The target was a transglutaminase-like domain-containing protein from Betaproteobacteria: MRNGLWQGTLLLCLGLFAVAAGAQERVVVCYNYGCQSTATVSFSKRQLAEVRDLLDDALNAAHERELIAVVIGRLLGWAGKQSPIRADRGGNYADEGIHGAMDCIDHATTTTRLLNMLARRGWLHWHRVLEPQVRTRVLIFDHWSAVIEEVPKAPFRDDDPLTSKHYVVDSWFYDNGQPAVVMPLDDWLDWEGPNVEHVEHE

The starting nanobody, numbered sequentially along its chain, was: QVQLQESGGGLVQAGGSLRLSCAASGSIVSKHIITWYRQAPGKQREWVATMTYRGKTLYASSVEGRFTLSRDNAKNTVYLQMNSLKPEDTAVYYCNLAKDYKHYWGQGTQVTVSS

This is the structural model for those sequences.
Amino acid sequence: MRNGLWQGTLLLCLGLFAVAAGAQERVVVCYNYGCQSTATVSFSKRQLAEVRDLLDDALNAAHERELIAVVIGRLLGWAGKQSPIRADRGGNYADEGIHGAMDCIDHATTTTRLLNMLARRGWLHWHRVLEPQVRTRVLIFDHWSAVIEEVPKAPFRDDDPLTSKHYVVDSWFYDNGQPAVVMPLDDWLDWEGPNVEHVEHE
Amino acid sequence: QVQLQESGGGLVQAGGSLRLSCAASGSIVSKHIITWYRQAPGKQREWVATMTYRGKTLYASSVEGRFTLSRDNAKNTVYLQMNSLKPEDTAVYYCNLAKDYKHYWGQGTQVTVSS
Repeated sequence: MRNGLWQGTLLLCLGLFAVAAGAQERVVVCYNYGCQSTATVSFSKRQLAEVRDLLDDALNAAHERELIAVVIGRLLGWAGKQSPIRADRGGNYADEGIHGAMDCIDHATTTTRLLNMLARRGWLHWHRVLEPQVRTRVLIFDHWSAVIEEVPKAPFRDDDPLTSKHYVVDSWFYDNGQPAVVMPLDDWLDWEGPNVEHVEHE
Repeated sequence: QVQLQESGGGLVQAGGSLRLSCAASGSIVSKHIITWYRQAPGKQREWVATMTYRGKTLYASSVEGRFTLSRDNAKNTVYLQMNSLKPEDTAVYYCNLAKDYKHYWGQGTQVTVSS
């Protein structure tokens, strides 16, 4: 058979590699406060390729943290186009009862799931995803956030504080689509961050 | 200490063009994420476009295809070329530089698009 039968096999193999690299992803988002409601959203191959390409720009852990902030905003913005969470307003307890509004638990849970998706795909090179953390003020005002940990690039020093390499990825402060707040966990536990002086008045 | 200064705002007719500049102190634009935001009166600040360390760009869907980021590293300046302007683009435009988890903001430049 002289019609290039193995050439067709080669083209098929190349096509299979391209398809596998761009596989679609589904993620469950939380809303209506306290994760009382959920919706499943999908990210297209093109959206996932954009996310991967952004994260590939990181040259170190600090770069990756800054890109994570942008990427989480993008993913939540796309999720808003597919679900009631488009109604969410950043940093606002006044929207309780509005269908699709998200509290800090909704954000912490959803953002942790988004970060786990990035980690499962192997796109986080300097961080791993931890369980969400809570900060509490005088009268038991709780605020939750997703958390990442910087992976040591060299043997770990024993004298580092336990949280010295932990960062929050806090998507609650701004509307979906806007970059998330990424900052050291220790600073966040001390109530640092945008508009922190107004937390008790929201 | 990073200082940012926006310029190039003004009044323009719908369908027109403007080029905004964000000049930074020092030689730092190529080393950090640069982001443009805009804020209309009574609205939350809105993300517009981001340029990454290696010059990759991404845009909000409301401006994609009309706005273009570029930079001049010798002048330590990022540009936002805004074409096919609409009245909905009327806002104060801010540039932002992210250096690790810290953000630096300019004072903003007003863009007004008349119908």

All structures and changes in binding described here were predicted, and none was measured.

## Mutant 1: position 53

In silico, changing tyrosine 53 to aspartate in the nanobody's CDR2 sharply lowered affinity. The tyrosine had rested against target His63 and Leu67 and hydrogen-bonded to Glu66, whereas the mutant could not be placed reliably on the target. Losing the ring and bringing a negative charge near target Glu66 were both plausible causes. The starting design remained the parent.

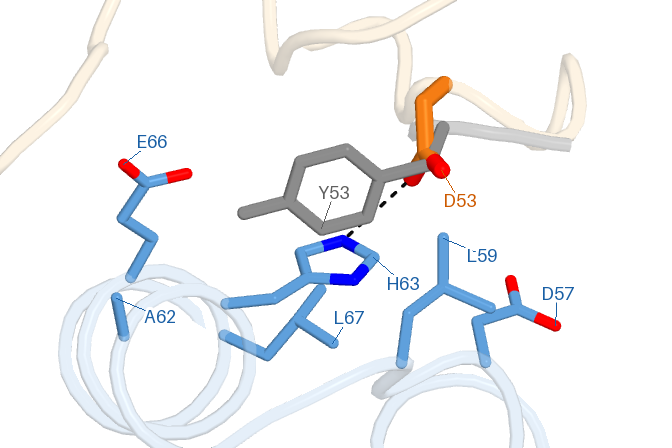
Tyrosine 53 to aspartate, with the old side chain gray, the new one orange, and target residues including His63, Glu66 and Leu67 blue. Dashes in these pictures mark polar contacts in a single prediction; the description keeps to bonds found in a majority of the models.

## Mutant 2: position 58

With leucine 58 changed to isoleucine in CDR2, predicted engagement was better than the parent's. Leucine had contacted only target Leu54, while isoleucine also reached Glu50, Val70 and Arg74. Branching closer to the backbone apparently suited this helical surface. Nanobody Arg54 also gained a salt bridge to target Asp57, and this mutant became the parent.

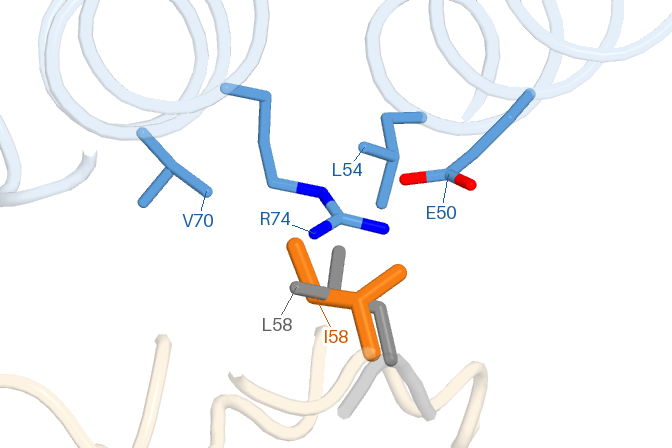
Leucine 58 to isoleucine, beside target Glu50, Leu54, Val70 and Arg74.

## Mutant 3: position 100

In models of the complex, the aspartate 100 to asparagine mutant bound about as favorably as the parent. This CDR3 aspartate had formed a salt bridge with target Arg65, and the neutral amide only grazed target Glu66. The bridge therefore seemed to be worth little, as is common for ion pairs exposed to water. The substitution was not kept.

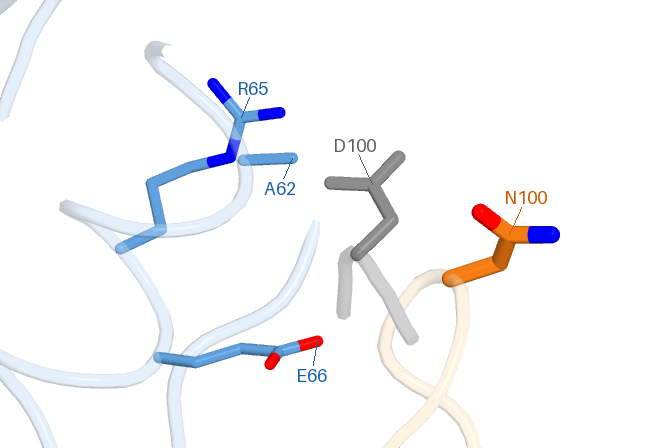
Aspartate 100 to asparagine, near target Ala62, Arg65 and Glu66.

## Mutant 4: positions 53 and 54

Changing tyrosine 53 to leucine and arginine 54 to glutamine appeared to impair modelled binding. Leucine lay against target Leu59 and His63, without the ring's contact with Leu67 or its hydrogen bond to the His63 backbone. Glutamine still touched target Asp57 but lacked arginine's salt bridge and hydrogen bonds. The cost could not be assigned to either substitution, and both were dropped.

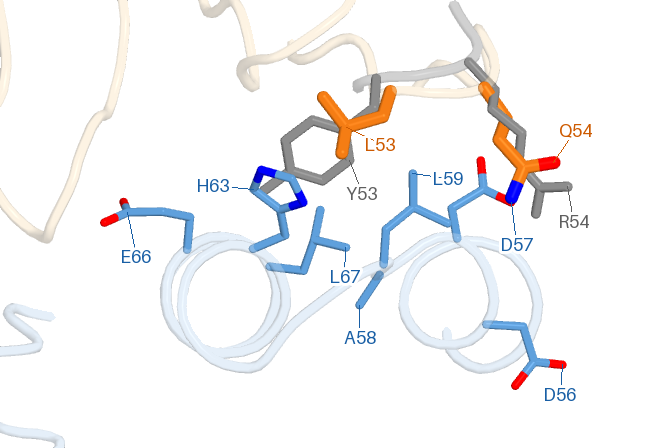
Tyrosine 53 to leucine and arginine 54 to glutamine, with target Asp57, Leu59, His63 and Leu67.

## Mutant 5: positions 56 and 100

The predicted outcome of lysine 56 to aspartate with aspartate 100 to threonine was a large loss of engagement. In CDR2, Lys56 had formed a salt bridge with target Asp57 and a hydrogen bond to the target's Asp53 backbone. No dependable arrangement emerged for the mutant. Charge reversal beside these acids was a likely cause, although the threonine was never tested alone. The parent stood.

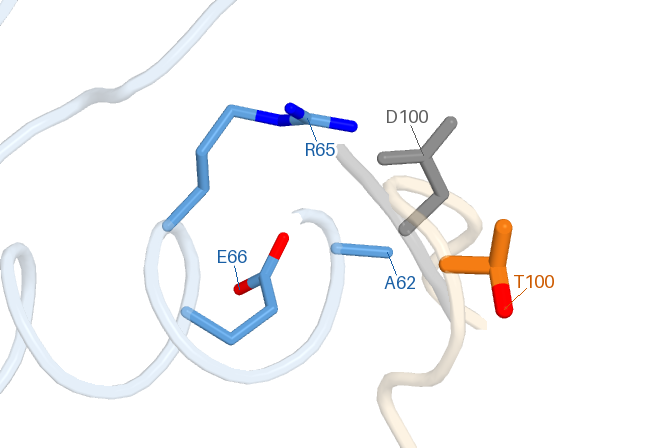
Aspartate 100 to threonine, with the mutant laid onto the parent's pose near target Arg65 and Glu66.

## Mutant 6: positions 53 and 54

For computed binding, tyrosine 53 to isoleucine with arginine 54 to lysine was roughly neutral. Isoleucine met target Leu59 and His63, and lysine touched target Asp57 without arginine's salt bridge. These contacts closely resembled those of mutant 4 and did not explain the different outcome, though keeping a positive charge near an acidic surface may have helped. The pair was not adopted.

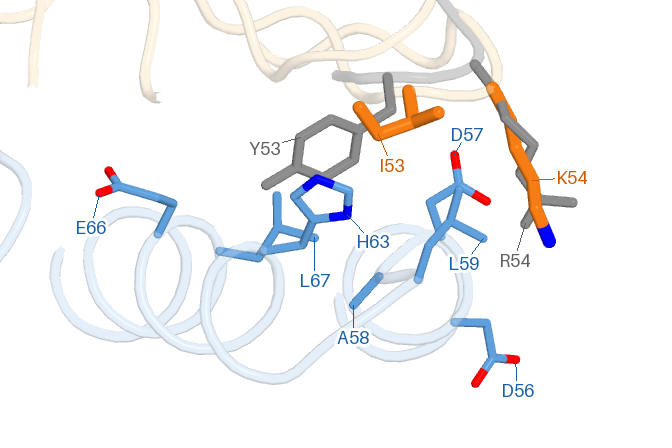
Tyrosine 53 to isoleucine and arginine 54 to lysine, with target Asp56, Asp57, Leu59 and His63.

## Mutant 7: positions 50 and 98

In silico, threonine 50 to valine with alanine 98 to valine raised affinity. In CDR2, the threonine had only skimmed target Val70, whereas valine settled against target Leu54. In CDR3, Val98 kept alanine's contact with target Glu66 and added Pro179. The nanobody also shifted, and its His32 gained a hydrogen bond to target Glu66. Added nonpolar contact probably helped, though neither substitution was isolated. Both passed into the new parent.

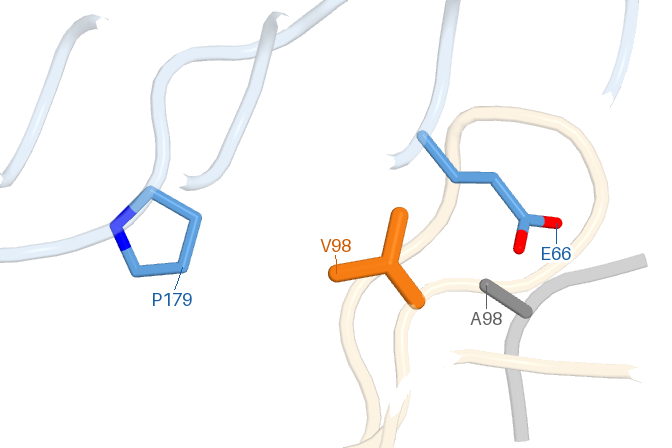
Alanine 98 to valine, beside target Glu66 and Pro179.

## Mutant 8: position 53

With tyrosine 53 changed to serine, the target was predicted to be engaged less well than by the parent. Serine hydrogen-bonded to the backbone of target Asp57 and touched Leu59, but the ring's contacts with target His63, Glu66 and Leu67 disappeared and the nanobody moved. Serine was probably too small to cover this patch, so tyrosine stayed.

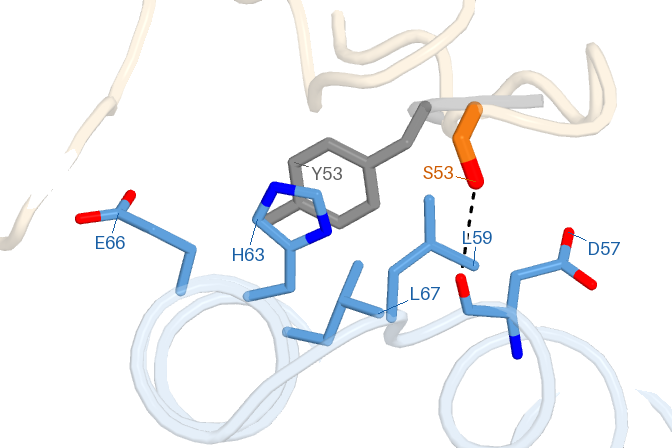
Tyrosine 53 to serine, among target Asp57, Leu59, His63, Glu66 and Leu67.

## Mutant 9: position 99

In the modelled complex, the lysine 99 to methionine mutant bound less favorably than the parent. Both side chains at this CDR3 position only brushed target Glu66, so direct contacts offered no explanation. The effect may have been indirect, since nanobody Val50, Val98 and His103 lost contact with target Leu54, Pro179 and Tyr174, respectively. Lysine was retained.

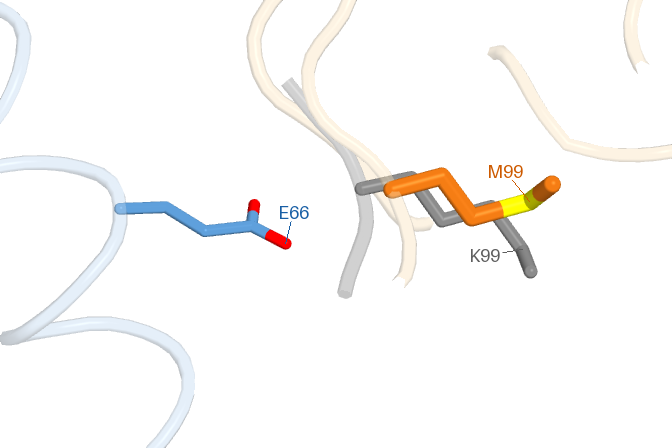
Lysine 99 to methionine, near target Glu66.

## Mutant 10: positions 99 and 101

Lysine 99 to methionine with tyrosine 101 to histidine appeared to impair predicted binding severely. In CDR3, Tyr101 had lain across target Val182, Met183 and Pro184. In a shifted complex, histidine kept Pro184, touched Tyr167 and hydrogen-bonded to Arg65 on the target. The loss exceeded that with methionine alone, suggesting that the smaller, more polar ring served this hydrophobic strand poorly. Neither substitution was kept.

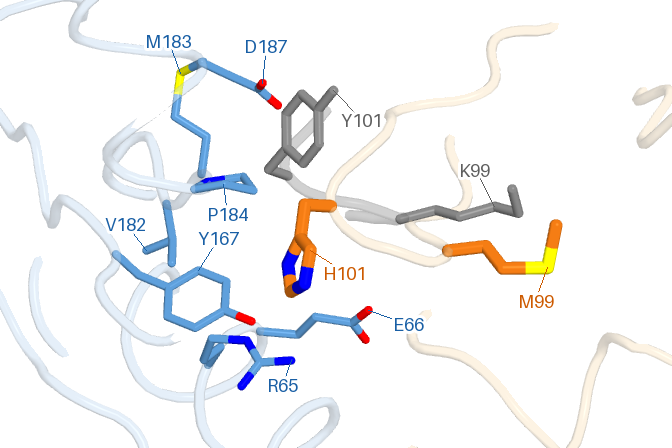
Tyrosine 101 to histidine and lysine 99 to methionine, with target Arg65, Tyr167, Val182, Met183 and Pro184.

## Mutant 11: positions 53 and 99

The computed outcome of tyrosine 53 to phenylalanine with lysine 99 to methionine was essentially no change in engagement. Phenylalanine lacked the hydroxyl's hydrogen bonds but lay against target Asp57, His63, Glu66 and Leu67, while methionine stayed peripheral. Because methionine alone had been unfavorable, phenylalanine may have offset its cost, and the hydroxyl seemed dispensable. The parent was unchanged.

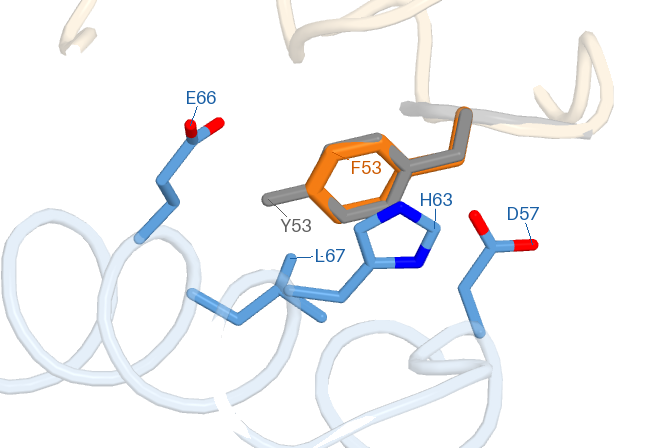
Tyrosine 53 to phenylalanine, beside target Asp57, His63, Glu66 and Leu67.

## Mutant 12: positions 98 and 100

In silico, valine 98 to isoleucine with aspartate 100 to glutamate increased affinity. Ile98 contacted target Glu66 and Pro179 as valine had, and Glu100, like the parent's aspartate, scarcely reached target Glu66. The unchanged contacts did not account for the gain. Isoleucine might have filled its space more fully, but its contribution was not separated from glutamate's. This mutant became the parent.

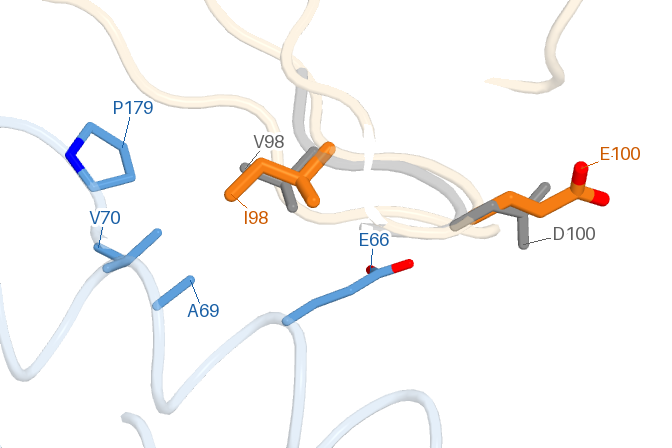
Valine 98 to isoleucine and aspartate 100 to glutamate, with target Glu66, Ala69, Val70 and Pro179.

## Mutant 13: position 53

With tyrosine 53 changed to arginine, modelled engagement was far worse than the parent's. Arginine kept the backbone hydrogen bond to target Asp57 and touched Leu59 and His63, but lost Leu67 and Glu66. It formed no salt bridge despite the nearby acids, so its charge probably went uncompensated where the ring had fitted. The substitution was discarded.

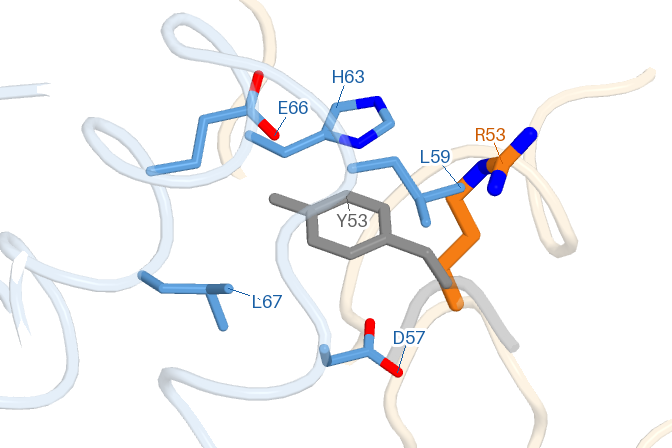
Tyrosine 53 to arginine, among target Asp57, Leu59, His63, Glu66 and Leu67.

## Mutant 14: positions 32 and 52

In the predicted complex, the mutant combining histidine 32 to arginine with threonine 52 to glutamine bound much less favorably than the parent. In CDR1, Arg32 replaced a hydrogen bond to target Glu66 with a salt bridge. In CDR2, Gln52 traded threonine's hydrogen bond to target Asp57 for bonds to the backbone of Asp53 and Leu54. However, nanobody Ile33 and Val50 lost contact with target Glu66 and Leu54, respectively, hinting that the longer side chains disturbed their neighbors. Neither was carried forward.

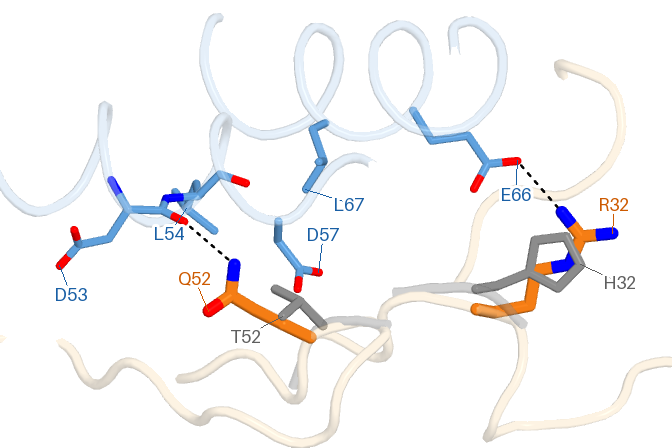
Threonine 52 to glutamine and histidine 32 to arginine, with target Asp53, Leu54, Asp57 and Glu66.

## Mutant 15: positions 96 and 100

Asparagine 96 to arginine with glutamate 100 to glutamine, both in CDR3, appeared to weaken computed binding greatly. Arginine pressed against target Pro179, which asparagine had hardly reached, while position 100 stayed marginal. Nanobody His32 lost its hydrogen bond to target Glu66. Since removing the charge at position 100 had been tolerated in an earlier parent, the bulky arginine was the likelier, though unproven, cause. The parent stood.

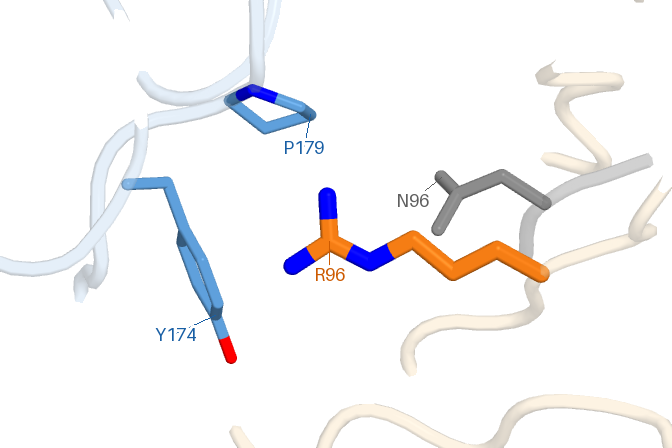
Asparagine 96 to arginine, near target Tyr174 and Pro179.

## Mutant 16: positions 53 and 54

The predicted outcome of tyrosine 53 to serine with arginine 54 to aspartate was a loss of engagement. Serine made only glancing contact with target Leu59 and His63, and aspartate kept Leu59 but gave up arginine's salt bridge to target Asp57. Serine alone had already been unfavorable in an earlier parent, so the cost of reversing the charge remained unclear. Both substitutions were dropped.

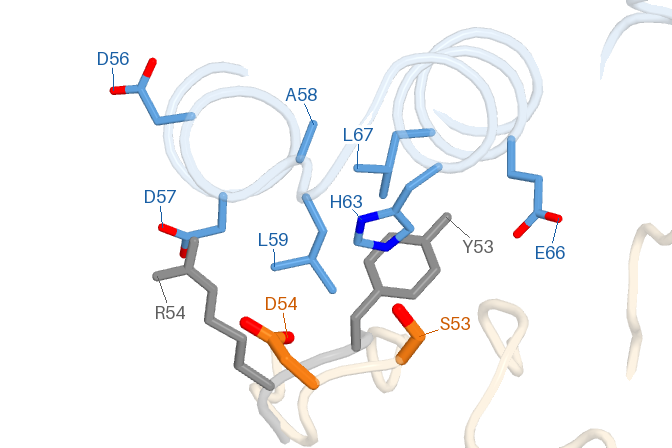
Tyrosine 53 to serine and arginine 54 to aspartate, with target Asp56, Asp57, Leu59 and His63.

## Mutant 17: position 53

For modelled binding, tyrosine 53 to lysine was strongly detrimental. Lysine touched target Leu59 and His63 but made none of tyrosine's hydrogen bonds and missed Leu67. Nanobody Arg54 also lost its salt bridge to target Asp57. Together with the aspartate and arginine mutants, this suggested that position 53 tolerated neither sign of charge. Tyrosine was retained.

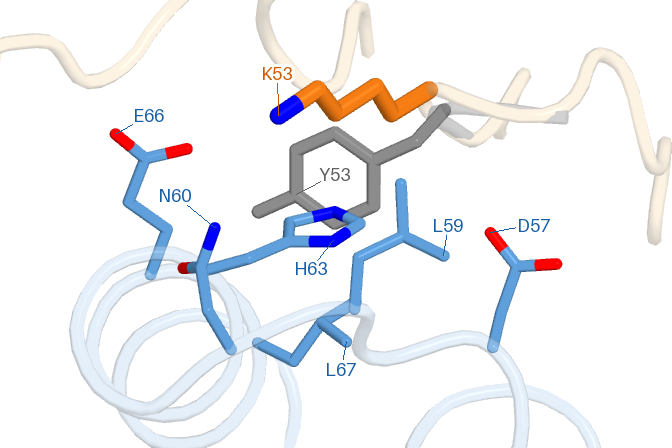
Tyrosine 53 to lysine, among target Asp57, Leu59, His63, Glu66 and Leu67.

## Mutant 18: positions 33 and 101

In silico, isoleucine 33 to leucine with tyrosine 101 to alanine greatly lowered affinity. In CDR1, leucine kept contact with target Glu66 but lost Leu67 and Val70. Alanine made no lasting contact where tyrosine had covered target Tyr167, Val182, Met183 and Pro184, and the nanobody shifted. Uncovering either hydrophobic patch could have caused the loss, and neither substitution was kept.

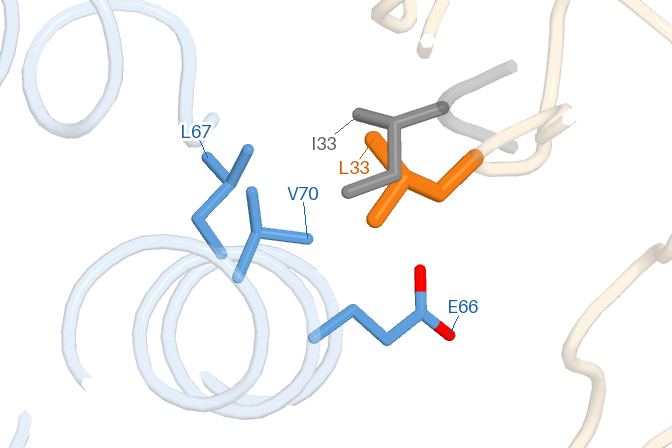
Isoleucine 33 to leucine, beside target Glu66, Leu67 and Val70.

## The resulting design and the target's preferences

The best design was mutant 12, which was predicted to bind far better than the starting nanobody. Its net substitutions were threonine 50 to valine, leucine 58 to isoleucine, alanine 98 to isoleucine and aspartate 100 to glutamate.

Its sequence was: QVQLQESGGGLVQAGGSLRLSCAASGSIVSKHIITWYRQAPGKQREWVAVMTYRGKTIYASSVEGRFTLSRDNAKNTVYLQMNSLKPEDTAVYYCNLIKEYKHYWGQGTQVTVSS

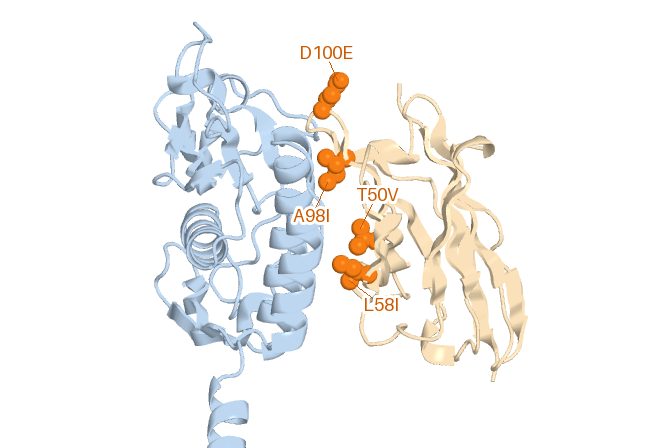
The final complex, with the target pale blue, the nanobody pale orange and the side chains that differ from the start as orange spheres.

The predictions favored beta-branched, nonpolar side chains on the nanobody: Val50 and Ile58 against target Leu54, Ile33 against target Leu67 and Val70, and Ile98 against target Pro179. Only Ile58 was tested alone. They also favored tyrosine at 101, over the target strand from Val182 to Pro184, and a large uncharged residue at 53, beside target His63 and Leu67. Tyrosine served there, while phenylalanine and isoleucine were each tolerated alongside another substitution.

Around these contacts, the favored design met the target's acids with polar or positive groups: His32 at target Glu66, Thr52 and Arg54 at target Asp57, and Lys56 at target Asp53. Nanobody Tyr37, His103 and Trp105 gathered around target Pro179 but were never varied. Position 100 appeared to need no salt bridge, whereas Lys99 mattered despite scant contact.

The predictions argued against a charged or very small side chain at 53. Less directly, through paired substitutions, they also argued against an acid at 56, a smaller residue at 101, and longer side chains at 32, 52 or 96.